A tryptophan on one of the target's helices is the landmark of this site, which also takes in two nearby lysines and several loops bearing histidine, aspartate and nonpolar side chains. The target is a bacterial metallo-beta-lactamase domain-containing protein, and the binder is a 116-residue nanobody.

Target sequence: MMTGPGTNTYVLGDRELAVVDPGPDLAAHTDAIMQALSGKPLKWIFVTHTHGDHSPGTQALQALTGASVIGFAPPPDALYQDATFKPDRLFRDGEQIACDGFSMRLIHTPGHVSNHVCFLLEDDALLFTGDHILQGTTPVILPPDGDMRDYLASLAQLQTLSLKALAPGHGDIMHEPEQMITTLIRHRQRREQKIVTALQDLGPAALDVLVTQAYDDVAAHLIPWAKKTLLAHLIKLVRDGRASAEGSLTDEATLWSLSPEPLAGNRS

Starting nanobody sequence: QLQLVESGGGLVQAGGSMRLSCAASGTFGFLEMGWHRQAPGKQRELVAKILGTDPYYDDSVKGRFTISRDNTKNTVYLQMNSLKVEDTAVYYCAASYYPIRPPDYWGQGTQVTVSS

Backbone model:
Amino acid sequence: MMTGPGTNTYVLGDRELAVVDPGPDLAAHTDAIMQALSGKPLKWIFVTHTHGDHSPGTQALQALTGASVIGFAPPPDALYQDATFKPDRLFRDGEQIACDGFSMRLIHTPGHVSNHVCFLLEDDALLFTGDHILQGTTPVILPPDGDMRDYLASLAQLQTLSLKALAPGHGDIMHEPEQMITTLIRHRQRREQKIVTALQDLGPAALDVLVTQAYDDVAAHLIPWAKKTLLAHLIKLVRDGRASAEGSLTDEATLWSLSPEPLAGNRS
Amino acid sequence: QLQLVESGGGLVQAGGSMRLSCAASGTFGFLEMGWHRQAPGKQRELVAKILGTDPYYDDSVKGRFTISRDNTKNTVYLQMNSLKVEDTAVYYCAASYYPIRPPDYWGQGTQVTVSS
Repeated sequence: MMTGPGTNTYVLGDRELAVVDPGPDLAAHTDAIMQALSGKPLKWIFVTHTHGDHSPGTQALQALTGASVIGFAPPPDALYQDATFKPDRLFRDGEQIACDGFSMRLIHTPGHVSNHVCFLLEDDALLFTGDHILQGTTPVILPPDGDMRDYLASLAQLQTLSLKALAPGHGDIMHEPEQMITTLIRHRQRREQKIVTALQDLGPAALDVLVTQAYDDVAAHLIPWAKKTLLAHLIKLVRDGRASAEGSLTDEATLWSLSPEPLAGNRS
Repeated sequence: QLQLVESGGGLVQAGGSMRLSCAASGTFGFLEMGWHRQAPGKQRELVAKILGTDPYYDDSVKGRFTISRDNTKNTVYLQMNSLKVEDTAVYYCAASYYPIRPPDYWGQGTQVTVSS
């Protein structure tokens, strides 16, 4: 495992090597990866998603090694994503890549971004989680490409796997995967319940008003981030049929309301 | 790789004003941008930060300093008014992908010296 500025790059294999998330397009980081290869051929580059700290080093590393590039391309007009990333072909959810002495399975996990993929190292039951599951923090979910409903659905799908460990894009390897996933789901559900209560007490209301109650336990310097997470939850509540918006989803003046009883049957 | 380069520091008299600029080598629109400062013999401390259009200020500078950003120029600014001798420090631009952890990128710093 190698770390750029807080982002993990993983090197796998024995005779023919693979890399997960080559990191930023920095000569120093690319050189560190090449040094870690110790003269062995790099055959596979796996990319969990296309944020600027995970994918942009892909082209430089491929040029030096000839490795195959595996991952999902970002949507054509996705903001804040590496538009230069081009996987070698179209890959599918559930596809297995046979490597030298190990197999990697692609698991589509939208949430943080729409093209996020986790990679399962099948023999070790080790999941490379990118930014879907992080140690000690919850990943940023920024609408419209980030989606809280998709995020929680993806976590629920990961619960069906028999895992021994999680290898995140940031932080240390986590050795209690089932407990970690459960904790993340519960954290988001508890926050969502506070948001529902704020809608009951304060709605119709804008983000600036709702955040004061829904995130009353968050330090003042973090409130701008909390407003982004609040928006992601509100969009989910609308998709679930539990809330409505009067205005554009990007307008700070938009008023959010809890839906009248009984709620639609959609739940995440 | 995002590179951050500060400019605009120098010597100013107490009560004066100064504007710092931080030019980024790439797109930073989704990043939280910030200014930190380190006085001689002290630890680096947060001065101000901004996510989108939402600023946050340390109590020691609130009402005197204004942070702003221009995403089309990939630049963040710190307007410092009513400067005090206590504001003397090296000022660092910083960028963060995530809340709660240390900034992911730092500039090299620019010296601000406030004379009495």

Residues are numbered sequentially along each chain, not by an antibody scheme, and every mutation is in the binder. All structures and outcomes are computed predictions, untested by experiment. Each trial is compared with the parent sequence, meaning the best design up to that point.

## Trial 1: Tyr56Asn

Binder Tyr56, in CDR2, rests against target Ala220 and His221. What Tyr56Asn produces is much weaker predicted binding, and the parent sequence is kept. The variant cannot be placed reliably on the target, possibly because a small polar amide fails to cover the helical surface that the ring occupies.

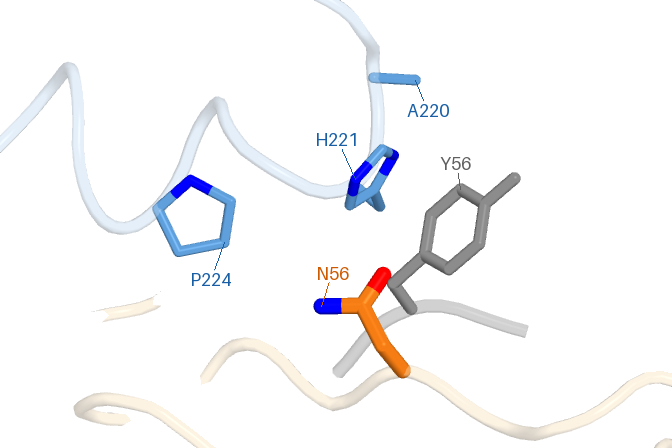
Tyr56Asn, with the old side chain in gray, the new one in orange, and target Ala220, His221 and Pro224 in blue. Here and below, any dashes link polar atoms that lie close in one sampled model; only those that persist from model to model count as bonds in the text.

## Trial 2: Gly52Asp

Binder Gly52, in CDR2, has no persistent contact with the target. Swapped into the parent sequence, Gly52Asp greatly boosts predicted binding and is carried forward. The aspartate forms a salt bridge with target Lys228 and lies against target Tyr80, to which it hydrogen-bonds. Binder Leu2, Thr27 and Phe28 also gain contacts, suggesting that anchoring CDR2 between a helix and a loop seats the whole nanobody better.

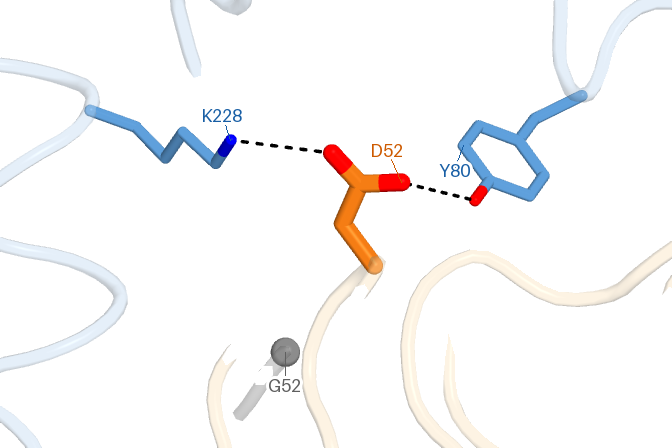
Gly52Asp with target Tyr80 and Lys228.

## Trial 3: Asp54Gln + Tyr56Thr

In CDR2, Asp54 touches target Pro224 and pairs with target Lys227, while Tyr56 covers target Ala220 and His221. Against the parent sequence, Asp54Gln + Tyr56Thr is predicted to lose heavily on binding and is dropped. No dependable binding geometry emerges. Removal of the tyrosine is a plausible cause, as in trial 1, although this pair does not separate the two effects.

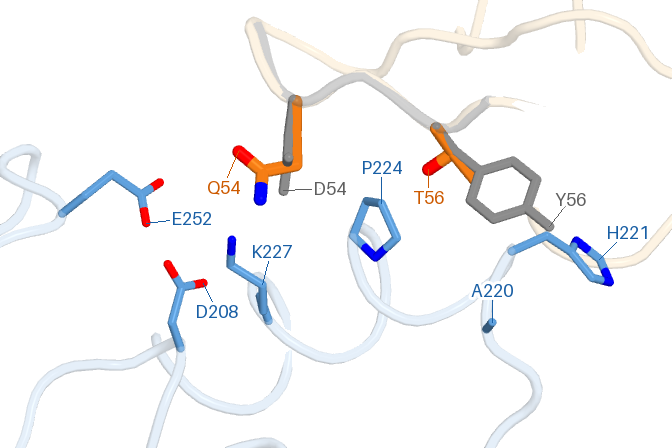
Asp54Gln + Tyr56Thr overlaid on the parent's pose, with target Ala220, His221, Pro224 and Lys227.

## Trial 4: Leu31Pro

Binder Leu31, in CDR1, sits among target Tyr80, Leu142 and Trp225, the landmark tryptophan. Computed affinity following Leu31Pro turns out higher, and the mutation joins the parent sequence. Proline touches the same residues, so the contacts do not explain the gain. Its ring may stiffen CDR1 in a shape suited to this hydrophobic patch.

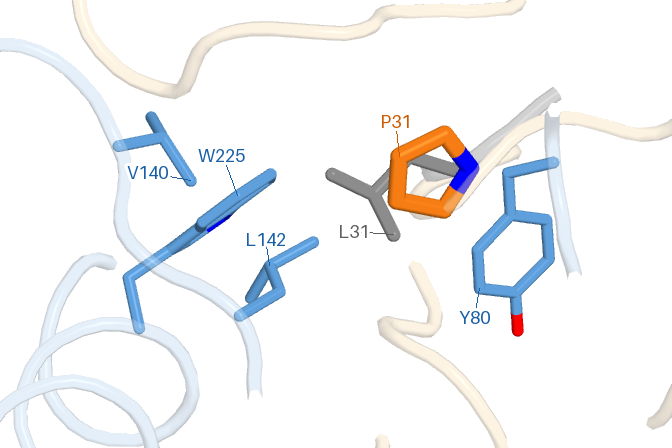
Leu31Pro with target Tyr80, Val140, Leu142 and Trp225.

## Trial 5: Pro99Leu

Binder Pro99, in CDR3, lies against target Val140 and Trp225. In terms of predicted binding, the Pro99Leu variant is impaired, and it is set aside. Leucine still meets the tryptophan but loses the valine. That gap in nonpolar packing probably outweighs an added contact between binder Asp52 and target Lys228.

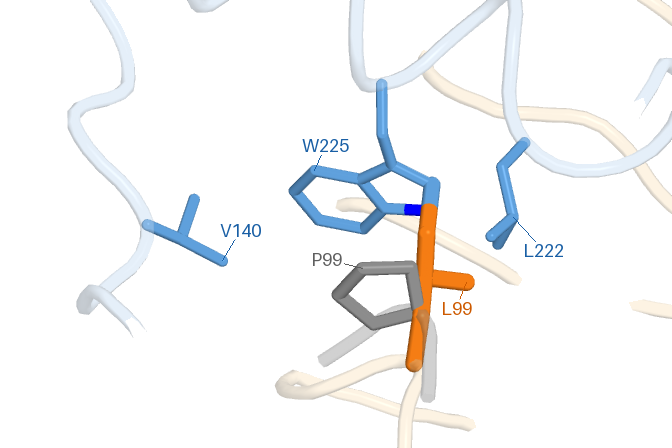
Pro99Leu with target Val140, Leu222 and Trp225.

## Trial 6: Leu51Val + Tyr98Asn

Leu51 of CDR2 contacts target Pro224, Trp225 and Lys228. Tyr98 of CDR3 touches target Asp131, Leu134 and Val140, hydrogen-bonding to the aspartate. Leu51Val + Tyr98Asn, when placed in the parent sequence, shifts modelled binding favorably, and both mutations are retained.

Valine keeps the leucine's partners, whereas asparagine only grazes target Val140 and Trp225. Binder Asp54 gains a salt bridge to target Lys228, though binder Lys49 loses a hydrogen bond to target His221. Smaller side chains may let CDR2 settle closer to the target's lysines, but neither mutation can be credited alone.

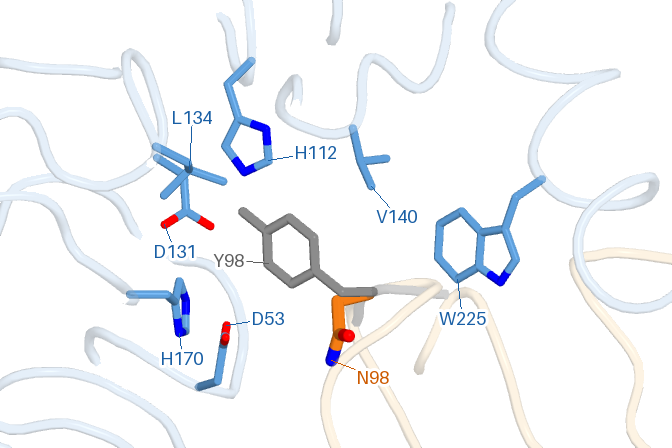
Tyr98Asn with target Asp131, Leu134, Val140, His170 and Trp225.

## Trial 7: Arg101Tyr

Binder Arg101, in CDR3, forms a salt bridge with target Asp53 and both touches and hydrogen-bonds to target His170. Arg101Tyr produces essentially unaltered predicted binding, so the parent sequence stands. Tyrosine rests on target Thr137 and His170 and hydrogen-bonds to the backbone of target Gln135, which may compensate for the lost charge pair.

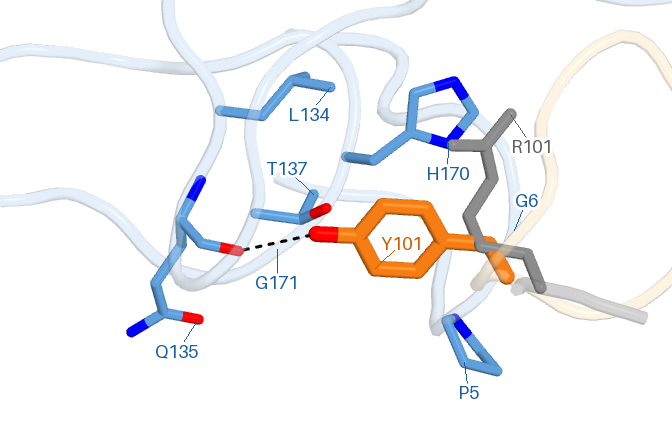
Arg101Tyr with target Gln135, Thr137 and His170.

## Trial 8: Phe28Gly + Ile100Pro

Phe28 of CDR1 lies on target Gly52, Pro56 and Asp82, while Ile100 of CDR3 only brushes target Thr137. Introduced together, Phe28Gly + Ile100Pro do not appreciably alter computed binding and are not kept. Glycine makes a backbone-to-backbone hydrogen bond with target Tyr80, proline meets target Leu222, and binder Thr27 engages target Asp82. These gains may offset the missing ring and the contacts lost between the binder's N-terminus and target Asp25.

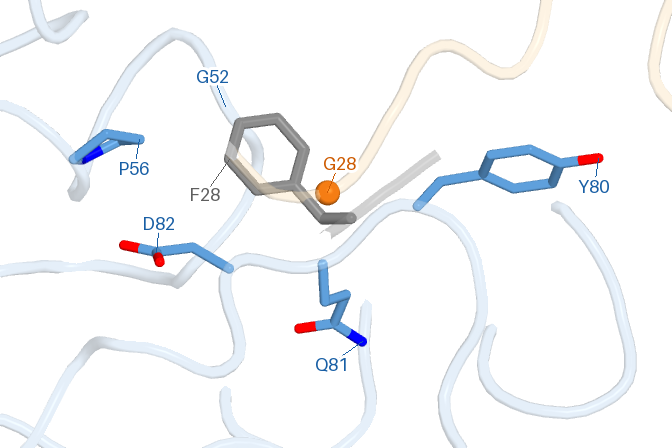
Phe28Gly with target Gly52, Pro56, Tyr80 and Asp82.

## Trial 9: Glu32Val

Binder Glu32, in CDR1, leans against target Trp225 and hydrogen-bonds to it. Against the parent sequence, Glu32Val is expected to lose on binding, and glutamate stays. Valine makes no lasting target contact, and binder Leu2 lets go of target Asp25, although CDR2 gains contacts. The likely reason is that a short nonpolar side chain can neither reach the indole nor accept its hydrogen bond.

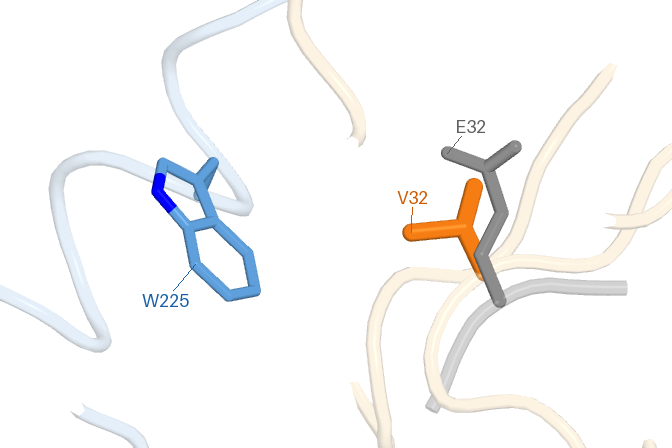
Glu32Val with target Trp225.

## Trial 10: Asp104Leu

Binder Asp104, in CDR3, touches target Asp53, bringing negative charges close together. Predicted affinity following Asp104Leu is about the same, and the parent sequence is kept. Leucine contacts target Pro5 and Asp53, while binder Tyr97 loses its packing against that aspartate. Any relief of repulsion may be cancelled by this loss.

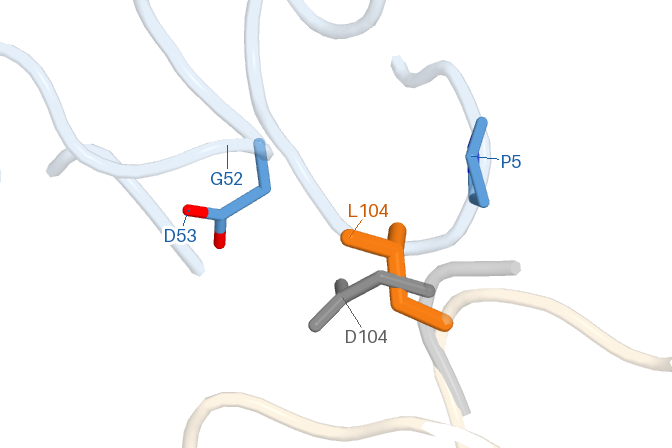
Asp104Leu with target Pro5, Gly52 and Asp53.

## Trial 11: Pro31Met + Arg101Glu

Pro31 of CDR1 nestles among target Tyr80, Leu142 and Trp225, and Arg101 of CDR3 engages target Asp53 and His170. In modelled binding, the Pro31Met + Arg101Glu variant is severely impaired, and it is discarded. Its position on the target is too uncertain to assign contacts. Glutamate may repel target Asp53 and methionine may loosen CDR1, but their separate contributions are unknown.

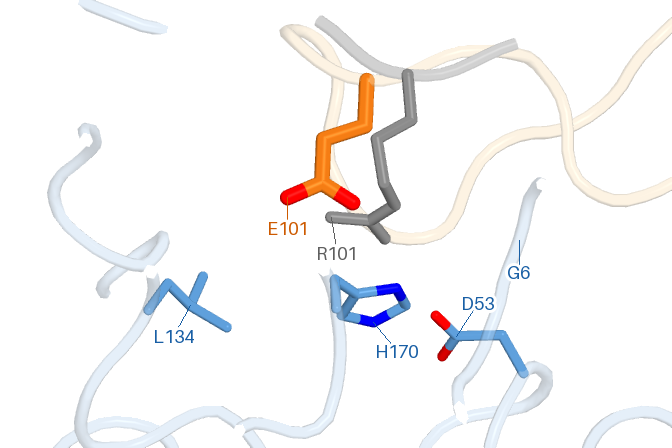
Arg101Glu overlaid on the parent's pose, with target Gly6, Asp53, Leu134 and His170.

## Trial 12: Pro99Phe + Asp104Arg

In CDR3, Pro99 contacts target Val140 and Trp225, and Asp104 abuts target Asp53. Pro99Phe + Asp104Arg, when placed in the parent sequence, leaves predicted binding roughly where it was and is not adopted. Phenylalanine keeps both of proline's partners, unlike the leucine of trial 5, which may be why it is tolerated in this pair. Arginine touches target Pro5 and Gly6 without forming a salt bridge to target Asp53.

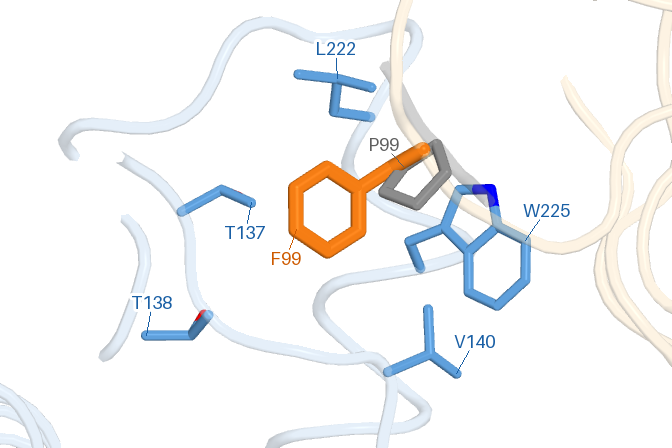
Pro99Phe with target Val140, Leu222 and Trp225.

## Trial 13: Phe28Tyr + Gly29Met

In CDR1, Phe28 covers target Gly52, Pro56 and Asp82, and Gly29 has only marginal contact with target Tyr80. What Phe28Tyr + Gly29Met produces is much the same computed binding, so neither mutation is kept. Tyrosine preserves the ring's contacts, and methionine reaches target Leu79 and Tyr80. The added packing may be too peripheral to matter, or be balanced by packing lost between binder Leu2 and target Asp25.

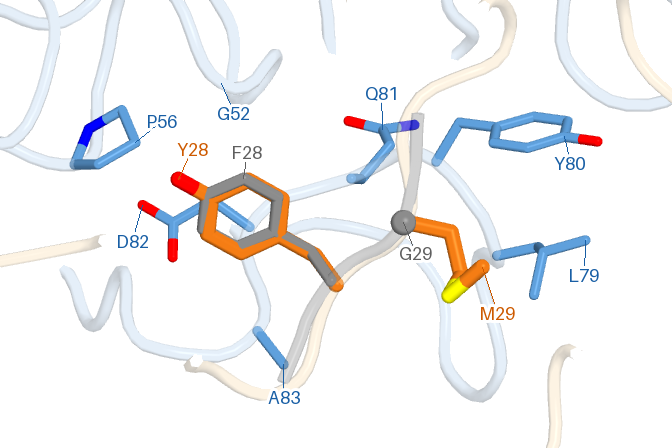
Phe28Tyr + Gly29Met with target Gly52, Pro56, Leu79, Tyr80 and Asp82.

## Trial 14: Phe28Met

Phe28Met replaces the CDR1 ring that lies on target Gly52, Pro56 and Asp82 with a flexible chain. Swapped into the parent sequence, it makes no clear difference to predicted binding, and phenylalanine remains. Methionine reaches the same residues, suggesting that this surface does not require an aromatic partner.

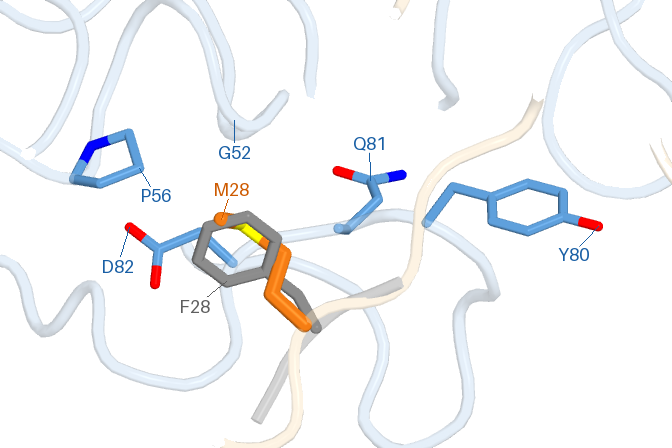
Phe28Met with target Gly52, Pro56 and Asp82.

## Trial 15: Phe28Leu + Arg101Leu

Phe28 of CDR1 contacts target Gly52, Pro56 and Asp82, while Arg101 of CDR3 bonds with target Asp53 and His170. Against the parent sequence, Phe28Leu + Arg101Leu likely ties on modelled binding and is not carried forward. Binder Leu28 no longer reaches target Pro56, and binder Leu101 keeps only the packing against target His170. The arginine's salt bridge therefore appears dispensable, in line with trial 7.

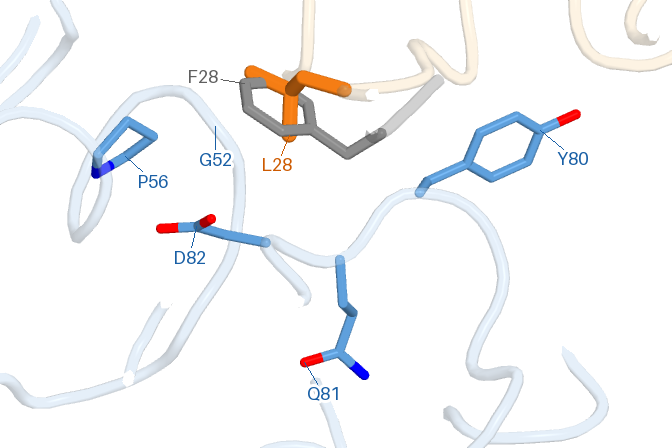
Phe28Leu with target Gly52, Pro56 and Asp82.

## Trial 16: Asp54Leu

Binder Asp54, in CDR2, touches target Pro224 and forms salt bridges with target Lys227 and Lys228, but also lies near the like-charged target Glu252. Computed affinity following Asp54Leu turns out essentially unchanged, and aspartate is retained. Leucine lies against all these residues, while binder Val51 loses touch with target Lys228. New packing and reduced repulsion plausibly make up for the salt bridges.

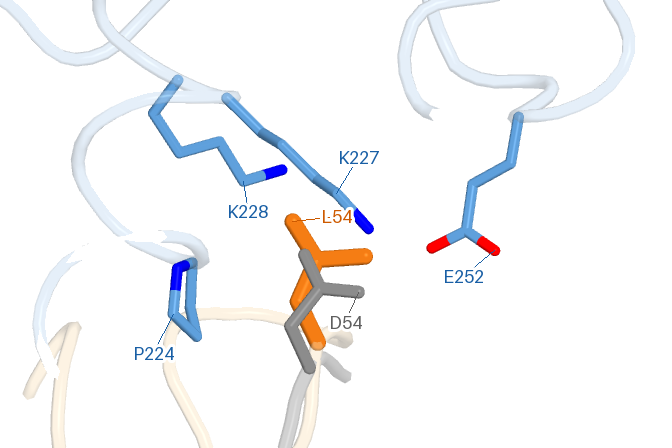
Asp54Leu with target Pro224, Lys227, Lys228 and Glu252.

## The best design and what the target favors

The best design of the series carries Leu31Pro + Leu51Val + Gly52Asp + Tyr98Asn. It ranks far above the starting nanobody in predicted binding, and its interface is modelled with confidence.

Final nanobody sequence: QLQLVESGGGLVQAGGSMRLSCAASGTFGFPEMGWHRQAPGKQRELVAKIVDTDPYYDDSVKGRFTISRDNTKNTVYLQMNSLKVEDTAVYYCAASYNPIRPPDYWGQGTQVTVSS

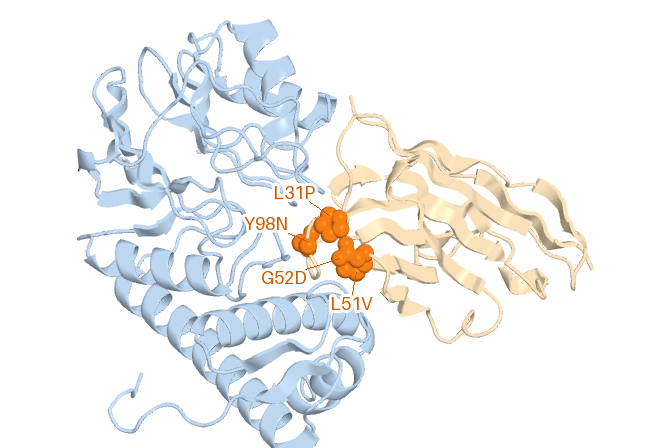
The whole final complex, with the target in pale blue, the binder in pale orange and the side chains that differ from the start as orange spheres.

The predictions favor a binder that surrounds target Trp225, with proline at position 31, a hydrogen-bonding glutamate at 32, and a nonpolar residue at 99 that also reaches target Val140. In CDR2, they favor tyrosine at 56 against target Ala220 and His221, and aspartate at 52 linking target Tyr80 and Lys228. The smaller binder Val51 and Asn98 are favored as a pair. Binder Gln1, Leu2, Lys49, Tyr97 and Tyr105 also form part of the interface, but no trial varies them.

Binder positions 28, 54, 101 and 104 appear more permissive, each accepting a nonpolar replacement without clear gain or loss. The predictions argue against a small polar residue at 56, glycine at 52, valine at 32, leucine at 99, and methionine at 31 combined with a negative charge at 101, beside target Asp53.